Student: The target is urease accessory protein UreE from Aphanocapsa feldmannii, possibly just one domain of it: MVDPPTEVPTLLTRRFAAADPCSPRAVVLELSLTAQERTRLRGHHRSRCGRDLILQLPRGGELRAGDWLADADGDCWVRVCAAAECLLQVTARDPLTLLQAAYHLGNRHVPLQISVDRLLLCEDSVLAAMLLARGLELTRVEGPFDPEAGAYGGKGHGRHP

The starting minibinder is: SGEEEEELREMERIQAWLKREFRELKARGGSARAVRRHRRVMRMPAEAVEEQRRRVARLRAQQ

The predicted pose of the binder on its target:
Amino acid sequence: MVDPPTEVPTLLTRRFAAADPCSPRAVVLELSLTAQERTRLRGHHRSRCGRDLILQLPRGGELRAGDWLADADGDCWVRVCAAAECLLQVTARDPLTLLQAAYHLGNRHVPLQISVDRLLLCEDSVLAAMLLARGLELTRVEGPFDPEAGAYGGKGHGRHP
Amino acid sequence: SGEEEEELREMERIQAWLKREFRELKARGGSARAVRRHRRVMRMPAEAVEEQRRRVARLRAQQ
């Protein structure tokens, strides 16, 4: 396995889902991205080990944790990982209260990770105050964030006019 | 068309950054292998950038 020169940026132009039959090859790097960063298919980032990576990916949906990126020649493969983010965990004793919170947060176009027993959202003091006023329990946590698909596009804005 | 224009601006920013990095690599005496690799990377899908410019121009003309 021959690594590309570390002083040269890597141009990543191909993408594959985690389950894609194309297997990683010679050089494997990791790229940690926040949920918002995963929505952008073009950009300049650094790998975990400090290499410059240029994303110029084909149009399509948002990147997901576990996706693979590659340069045109297949010399360098990059695994997309979910970066740790500062999040608010929202819980309630009554499941209906949690469902109502999810509805109101969704109506405000707030990206949410939804589970049967909790919601996660990015830390926000105004939203925290609103949720506390509605009787929800809040805990600050750090960890990967995987919000519902389409959260950053919003229904009212659409992906296409 | 705002989204297409924003996309073009990002592509152009990256291209400008790559050109600056190439000048720096040469100025510090980068190896022949590194210079060849960077030149290949710096070519970027030139057709893609130019295609995006044409797309933006077409969308503007439709207004």

Tutor: Every structure and binding outcome here comes from computation, not measurement.

Student: Is L18S predicted to impair binding?

Tutor: Yes. Leu18, in the binder's first helix, rests against the target's Pro9, and with serine the binder has no reliable placement. A small polar side chain probably cannot cover the greasy proline ring as leucine does. The starting design stays the parent.

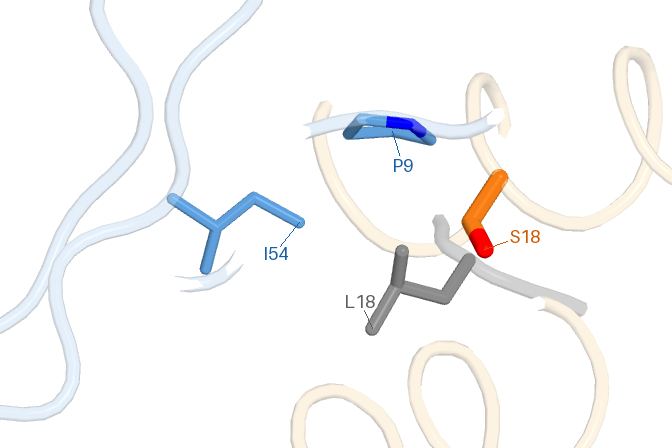
L18S near target Pro9 and Ile54, with the old side chain gray, the new one orange and target residues blue. The close-ups each come from a single predicted structure, whose polar contacts are dashed; the discussion ignores those that don't recur across predictions.

Student: Is the E4N+L18M+R55E mutant expected to hold on more tightly?

Tutor: Seemingly not; its predicted grip loosens and its position becomes uncertain. Binder Glu4 loses the charge that pairs with target Arg59, and flexible methionine replaces the leucine on target Pro9. Reversing binder Arg55's charge near Arg59 looks helpful on paper, but any benefit is hidden in this combination.

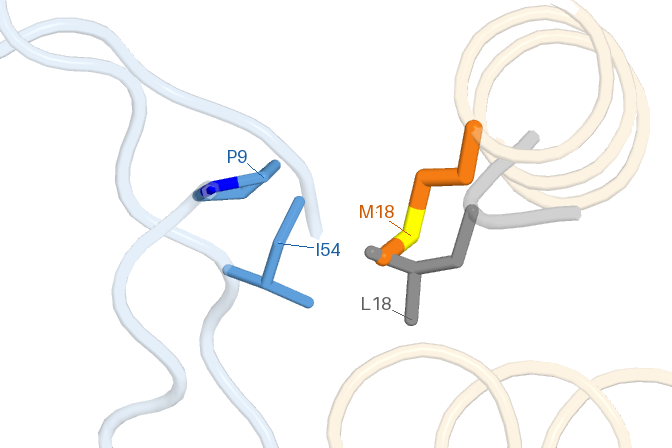
L18M beside target Pro9 and Ile54.

Student: Predicted gain, loss or no change from E7K+R28Q+P45V?

Tutor: Loss, with no dependable docking. In the parent, Glu7 forms salt bridges with target Arg42 and Arg59, which could repel a lysine. Binder Pro45 also sits against target Leu11 and Gln56, while Arg28 hardly reaches the target. The charge reversal is a suspect, though untested alone.

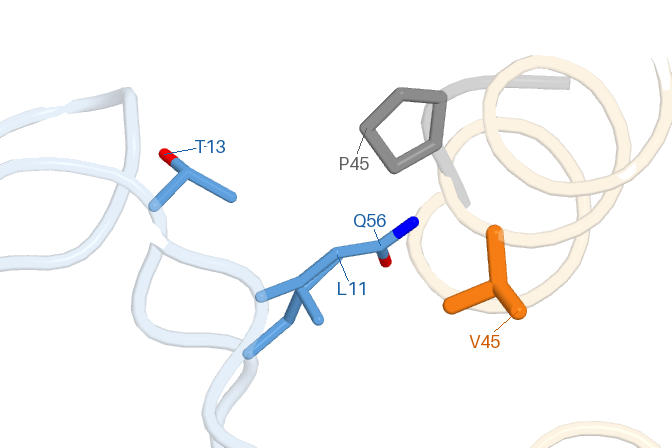
P45V laid onto the parent's pose, near target Leu11, Thr13 and Gln56.

Student: Does A16K favour or disfavour modelled binding?

Tutor: It favours it, and this mutant becomes the parent. Neither alanine nor lysine at this first-helix position touches the target consistently, so contacts don't explain the gain.

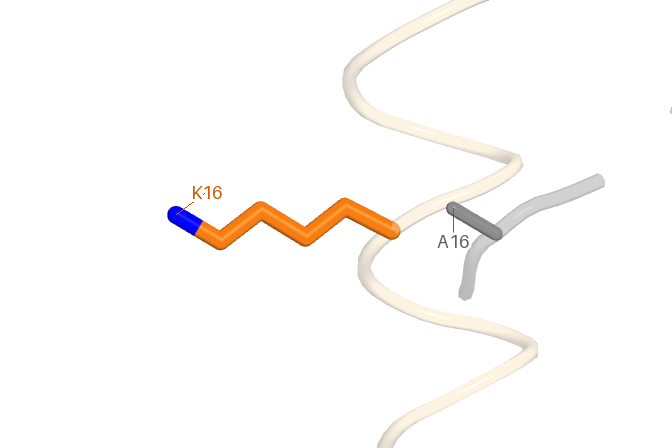
A16K, with no target residue close enough to draw.

Student: Is predicted binding stronger or weaker for E4W+I14F+R28K?

Tutor: Much weaker, and no convincing complex emerges. Tryptophan removes binder Glu4's charge pairing with target Arg59, while Arg28 is peripheral. Binder Ile14 lies against target Gly43 and Ile54. Glycine leaves the strand's backbone exposed for close packing, and a rigid phenyl ring may be too large there.

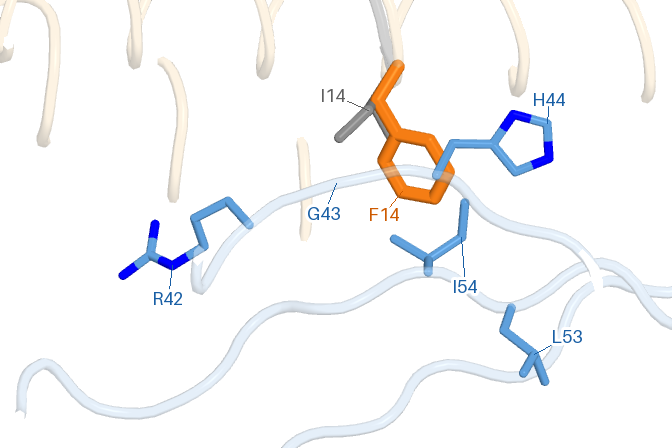
I14F laid onto the parent's pose, among target Arg42, Gly43, His44 and Ile54.

Student: Does E3D+E7D+E10I impair binding in the prediction?

Tutor: No, it improves it, giving a new parent. All three first-helix positions only graze the target beforehand, including Glu7, whose salt bridges have faded in the A16K parent. Now Asp7 pairs with target Arg40, as binder Glu6 loses its own bridge to that residue. Ile10 settles against target Arg42, whose hydrocarbon stem can suit a nonpolar neighbour. Asp3 just brushes target Arg40 and Lys155. No substitution can take the credit alone.

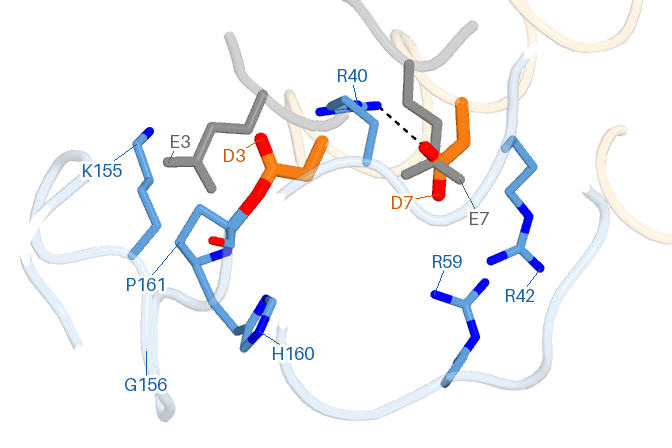
E3D and E7D, with target residues including Arg40, Arg42, Arg59 and Lys155.

Student: Should we expect E6W+I14F+L18V to hold on more tightly?

Tutor: Seemingly not; the modelled grip loosens greatly, leaving no clear placement. Binder Glu6 leans on target Arg40, Ile14 on Gly43 and Ile54, and Leu18 on Pro9. Enlarging the first two while shortening the third may spoil the helix's fit. Both mutants containing I14F fare badly, though neither isolates it.

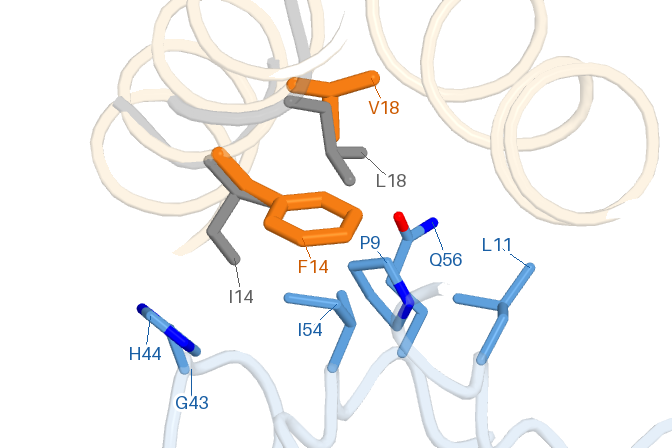
I14F and L18V laid onto the parent's pose, near target Pro9, Gly43, His44 and Ile54.

Student: Gain, loss or no change in computed binding from E4D+P45L?

Tutor: A large gain, and this becomes the parent. Oddly, both positions lose contact: Asp4 only skims target Arg59, where Glu4 makes a salt bridge, and Leu45 only skims target Leu11 and Gln56, where Pro45 nestles. Elsewhere, binder Leu18 gains contact with target Ile54, and binder Ala48 with Gln56. Replacing proline may let the second helix settle differently, but the pair's effects cannot be separated.

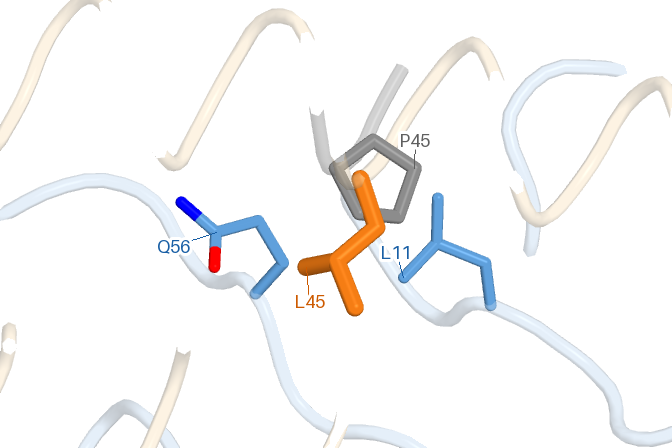
P45L beside target Leu11 and Gln56.

Student: Is D3E+I10E+E51A predicted to favour binding or disfavour it?

Tutor: Neither, it seems, so the parent stays. Its Asp3 bridges to target Arg159, a link Glu3 lacks. Glu10 keeps Ile10's contact with target Arg42 and adds Gly43, suggesting that isoleucine is not essential. Position 51 has no lasting contact either way. Binder Arg37 picks up target Pro5 while binder Arg55 stops packing on Arg59, so small effects may cancel.

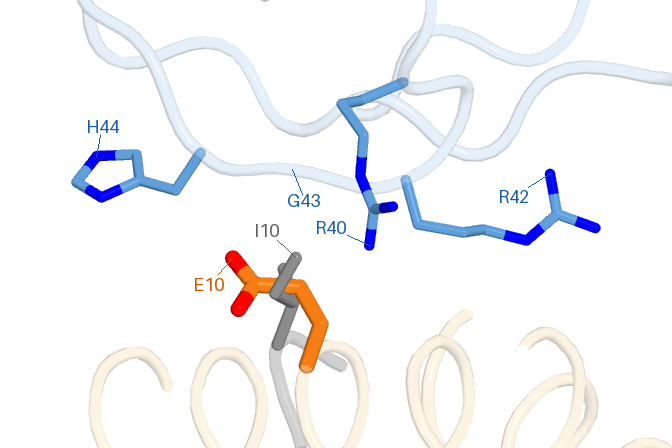
I10E near target Arg40, Arg42, Gly43 and His44.

Student: Stronger or weaker predicted binding for D3E+D7E+W17L?

Tutor: Far weaker, with the binder's position unresolved. The parent's Trp17 spreads across target Pro9, His44 and Asp52, an area leucine probably cannot cover. Lengthening Asp7 might also disturb its contacts with target Arg40 and Arg42. D3E endangers the Arg159 bridge, but it appears in the previous, neutral mutant and seems less suspect.

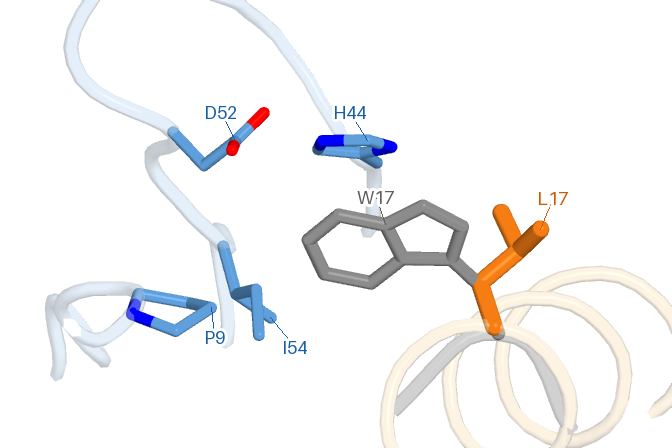
W17L laid onto the parent's pose, near target Pro9, His44, Asp52 and Ile54.

Student: Would E6A+M44F be expected to impair binding?

Tutor: Yes, severely, and no trustworthy arrangement remains. Alanine trims away most of the binder side chain lying against target Arg40. In the second helix, Met44 touches target Leu11; phenylalanine is also hydrophobic, but may lack the flexibility to fit. Either change could be responsible.

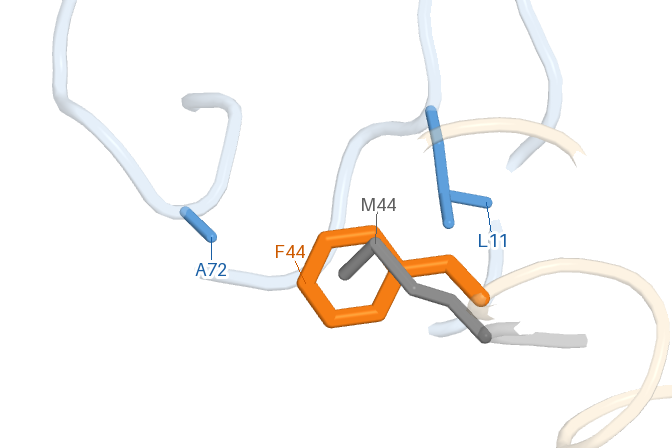
M44F near target Leu11 and Ala72.

Student: Does D7E+L18I+R28G hold on more tightly in the model?

Tutor: Seemingly not; the predicted grip is far looser and the docking uncertain. Two apparently mild swaps alter binder Asp7, paired with target Arg40, and Leu18, packed against target Pro9 and Ile54. Isoleucine branches nearer the backbone and may fit differently. Binder Arg28 makes no regular contact, but glycine could destabilise its helix.

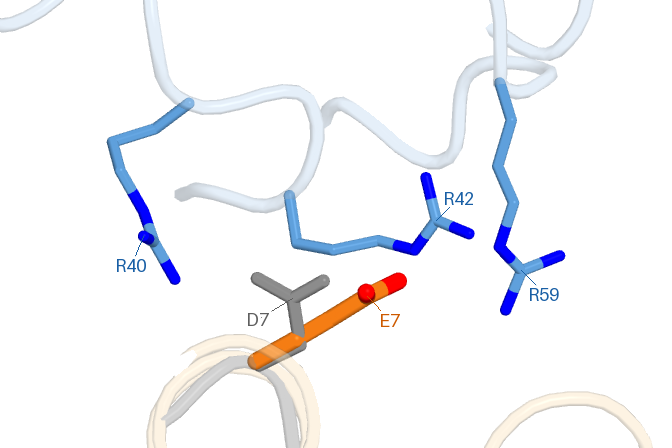
D7E laid onto the parent's pose, near target Arg40, Arg42 and Arg59.

Student: Is D3Q+E6K a predicted gain, loss or no change?

Tutor: A loss, and the binder sits differently. Gln3 lies against target Arg40 instead of bridging to Arg159 as Asp3 does. Lys6 gives up Glu6's contact with target Arg40 and finds no stable replacement. Making this end of the helix less negative probably suits the target's arginines poorly.

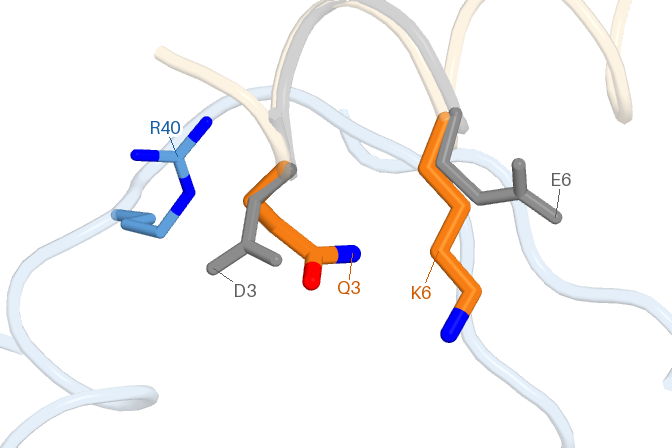
D3Q and E6K near target Arg40, with the old binder laid onto the new pose.

Student: Does L18Y+R40K favour or disfavour computed binding?

Tutor: It strongly disfavours it, leaving no credible pose. Tyrosine's bulky ring may crowd the spot Leu18 fills by target Pro9 and Ile54. The binder's own Arg40 forms a salt bridge with target Asp73; lysine keeps the charge but has less reach and different hydrogen-bonding geometry.

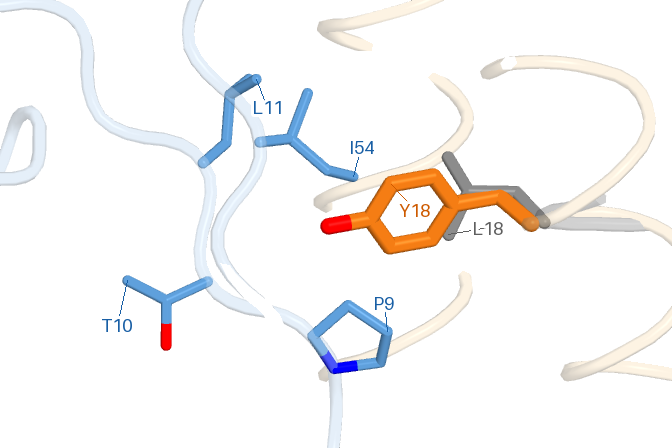
L18Y laid onto the parent's pose, near target Pro9, Thr10, Leu11 and Ile54.

Student: For W17K+R28Q+V41F, is modelled binding stronger or weaker?

Tutor: Much weaker, without a well-defined complex. Lysine could in principle pair with target Asp52, but it sacrifices Trp17's broad face against Pro9 and His44. Binder Val41 lightly touches target Val8, Pro9, Leu11 and Ile54, and phenylalanine might overfill that space. Binder Arg28 lies outside the interface.

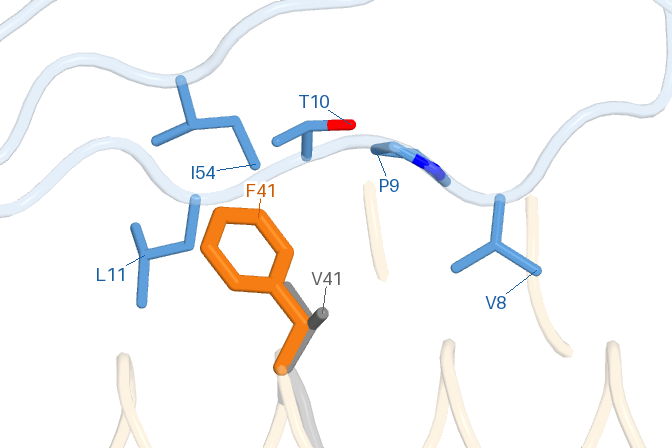
V41F laid onto the parent's pose, near target Val8, Pro9, Leu11 and Ile54.

Student: Is binding predicted to be impaired by D7Y+R55H?

Tutor: Yes, heavily, and the binder cannot be placed with confidence. Tyrosine removes the charge pairing binder Asp7 with target Arg40 and adds bulk beside Arg42. Histidine might ease the repulsion between binder Arg55 and target Arg59, but those arginines also pack together, so something may be lost there too.

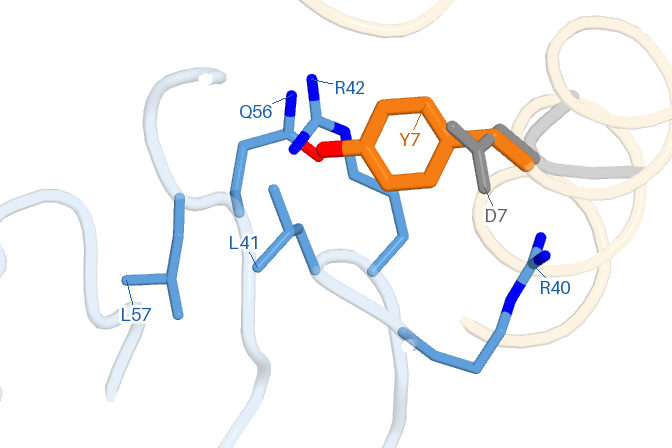
D7Y laid onto the parent's pose, near target Arg40, Arg42 and Gln56.

Student: Is R37W+V41K+M44Q expected to hold on more tightly?

Tutor: Seemingly not; the computed grip is far looser, in a different orientation. Trp37 keeps Arg37's contact with target Val8 and hydrogen-bonds to Asp75. Lys41 touches Val8 and bridges to target Asp71, Asp73 and Asp75. Gln44 trades Met44's packing on target Leu11 for a hydrogen bond to Asp73. These polar links apparently cannot replace the original hydrophobic fit.

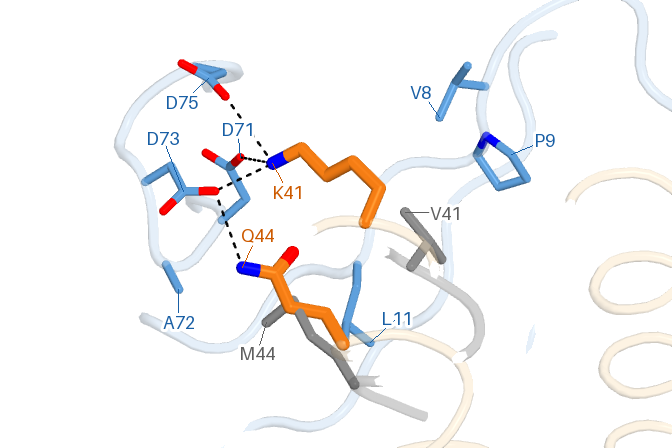
V41K and M44Q, with target residues including Val8, Leu11, Asp71, Asp73 and Asp75.

Student: Gain, loss or no change predicted for R37M+V41I?

Tutor: Essentially no change, so the parent stays. Ile41 reaches target Leu11 more fully than valine does, while Met37 contacts target Pro4 and Pro5 in place of Val8. Binder Arg33 and Ala34 also meet Pro5, and Arg33 hydrogen-bonds to the backbone of target Asp3. The added contacts bring no evident advantage.

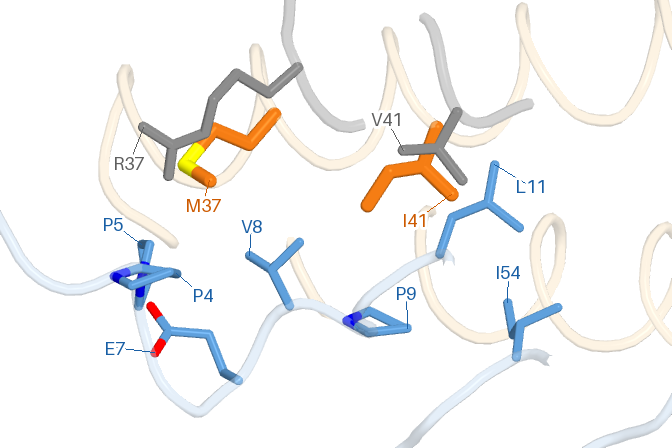
V41I and R37M, with target residues including Pro4, Pro5, Val8 and Leu11.

Student: Which design comes out best?

Tutor: The E4D+P45L mutant, which also carries A16K and E3D+E7D+E10I. It has a confidently modelled interface and is predicted to bind far better than the start: SGDDEEDLRIMERIQKWLKREFRELKARGGSARAVRRHRRVMRMLAEAVEEQRRRVARLRAQQ

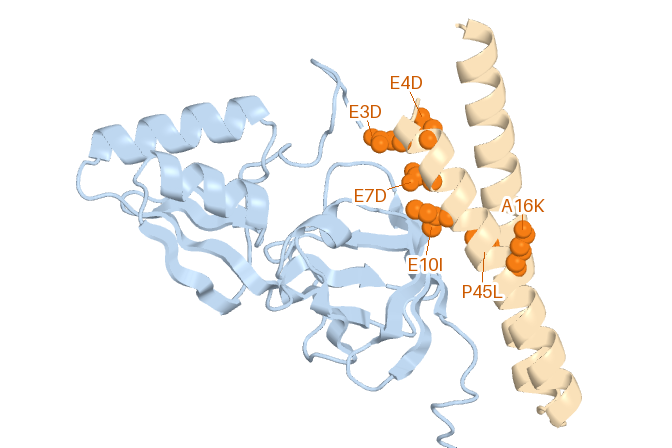
The final complex, with the target pale blue, the binder pale orange and side chains differing from the start as orange spheres.

Student: What does this target want from a binder?

Tutor: The predictions favour a closely fitted hydrophobic centre: binder Ile14 on target Gly43, His44 and Ile54, the broad ring of Trp17 on Pro9, His44 and Asp52, and Leu18 on Pro9 and Ile54. From the second helix, flexible Met44 covers target Leu11, Arg37 and His38 meet Val8, and position 41 accommodates valine or isoleucine.

They also favour an acidic start to the first helix, facing the target's arginines. Asp7 and Glu6 meet Arg40, and Asp3 reaches Arg159, though that bridge seems dispensable. Met11 and either isoleucine or glutamate at position 10 pack against target Arg42. Further out, binder Arg40 pairs with target Asp73, Ala48 touches Gln56, and Gln52 hydrogen-bonds to Arg59. Lys16, and Asp4 together with Leu45, are worth keeping despite little direct contact.

The predictions discourage replacing Leu18 or Trp17, putting aromatic rings at positions 14, 41 or 44, stripping negative charge from the first helix's start, and trading hydrophobic packing for salt bridges. Of these warnings, only L18S rests on a lone substitution; the others are inferred from combinations.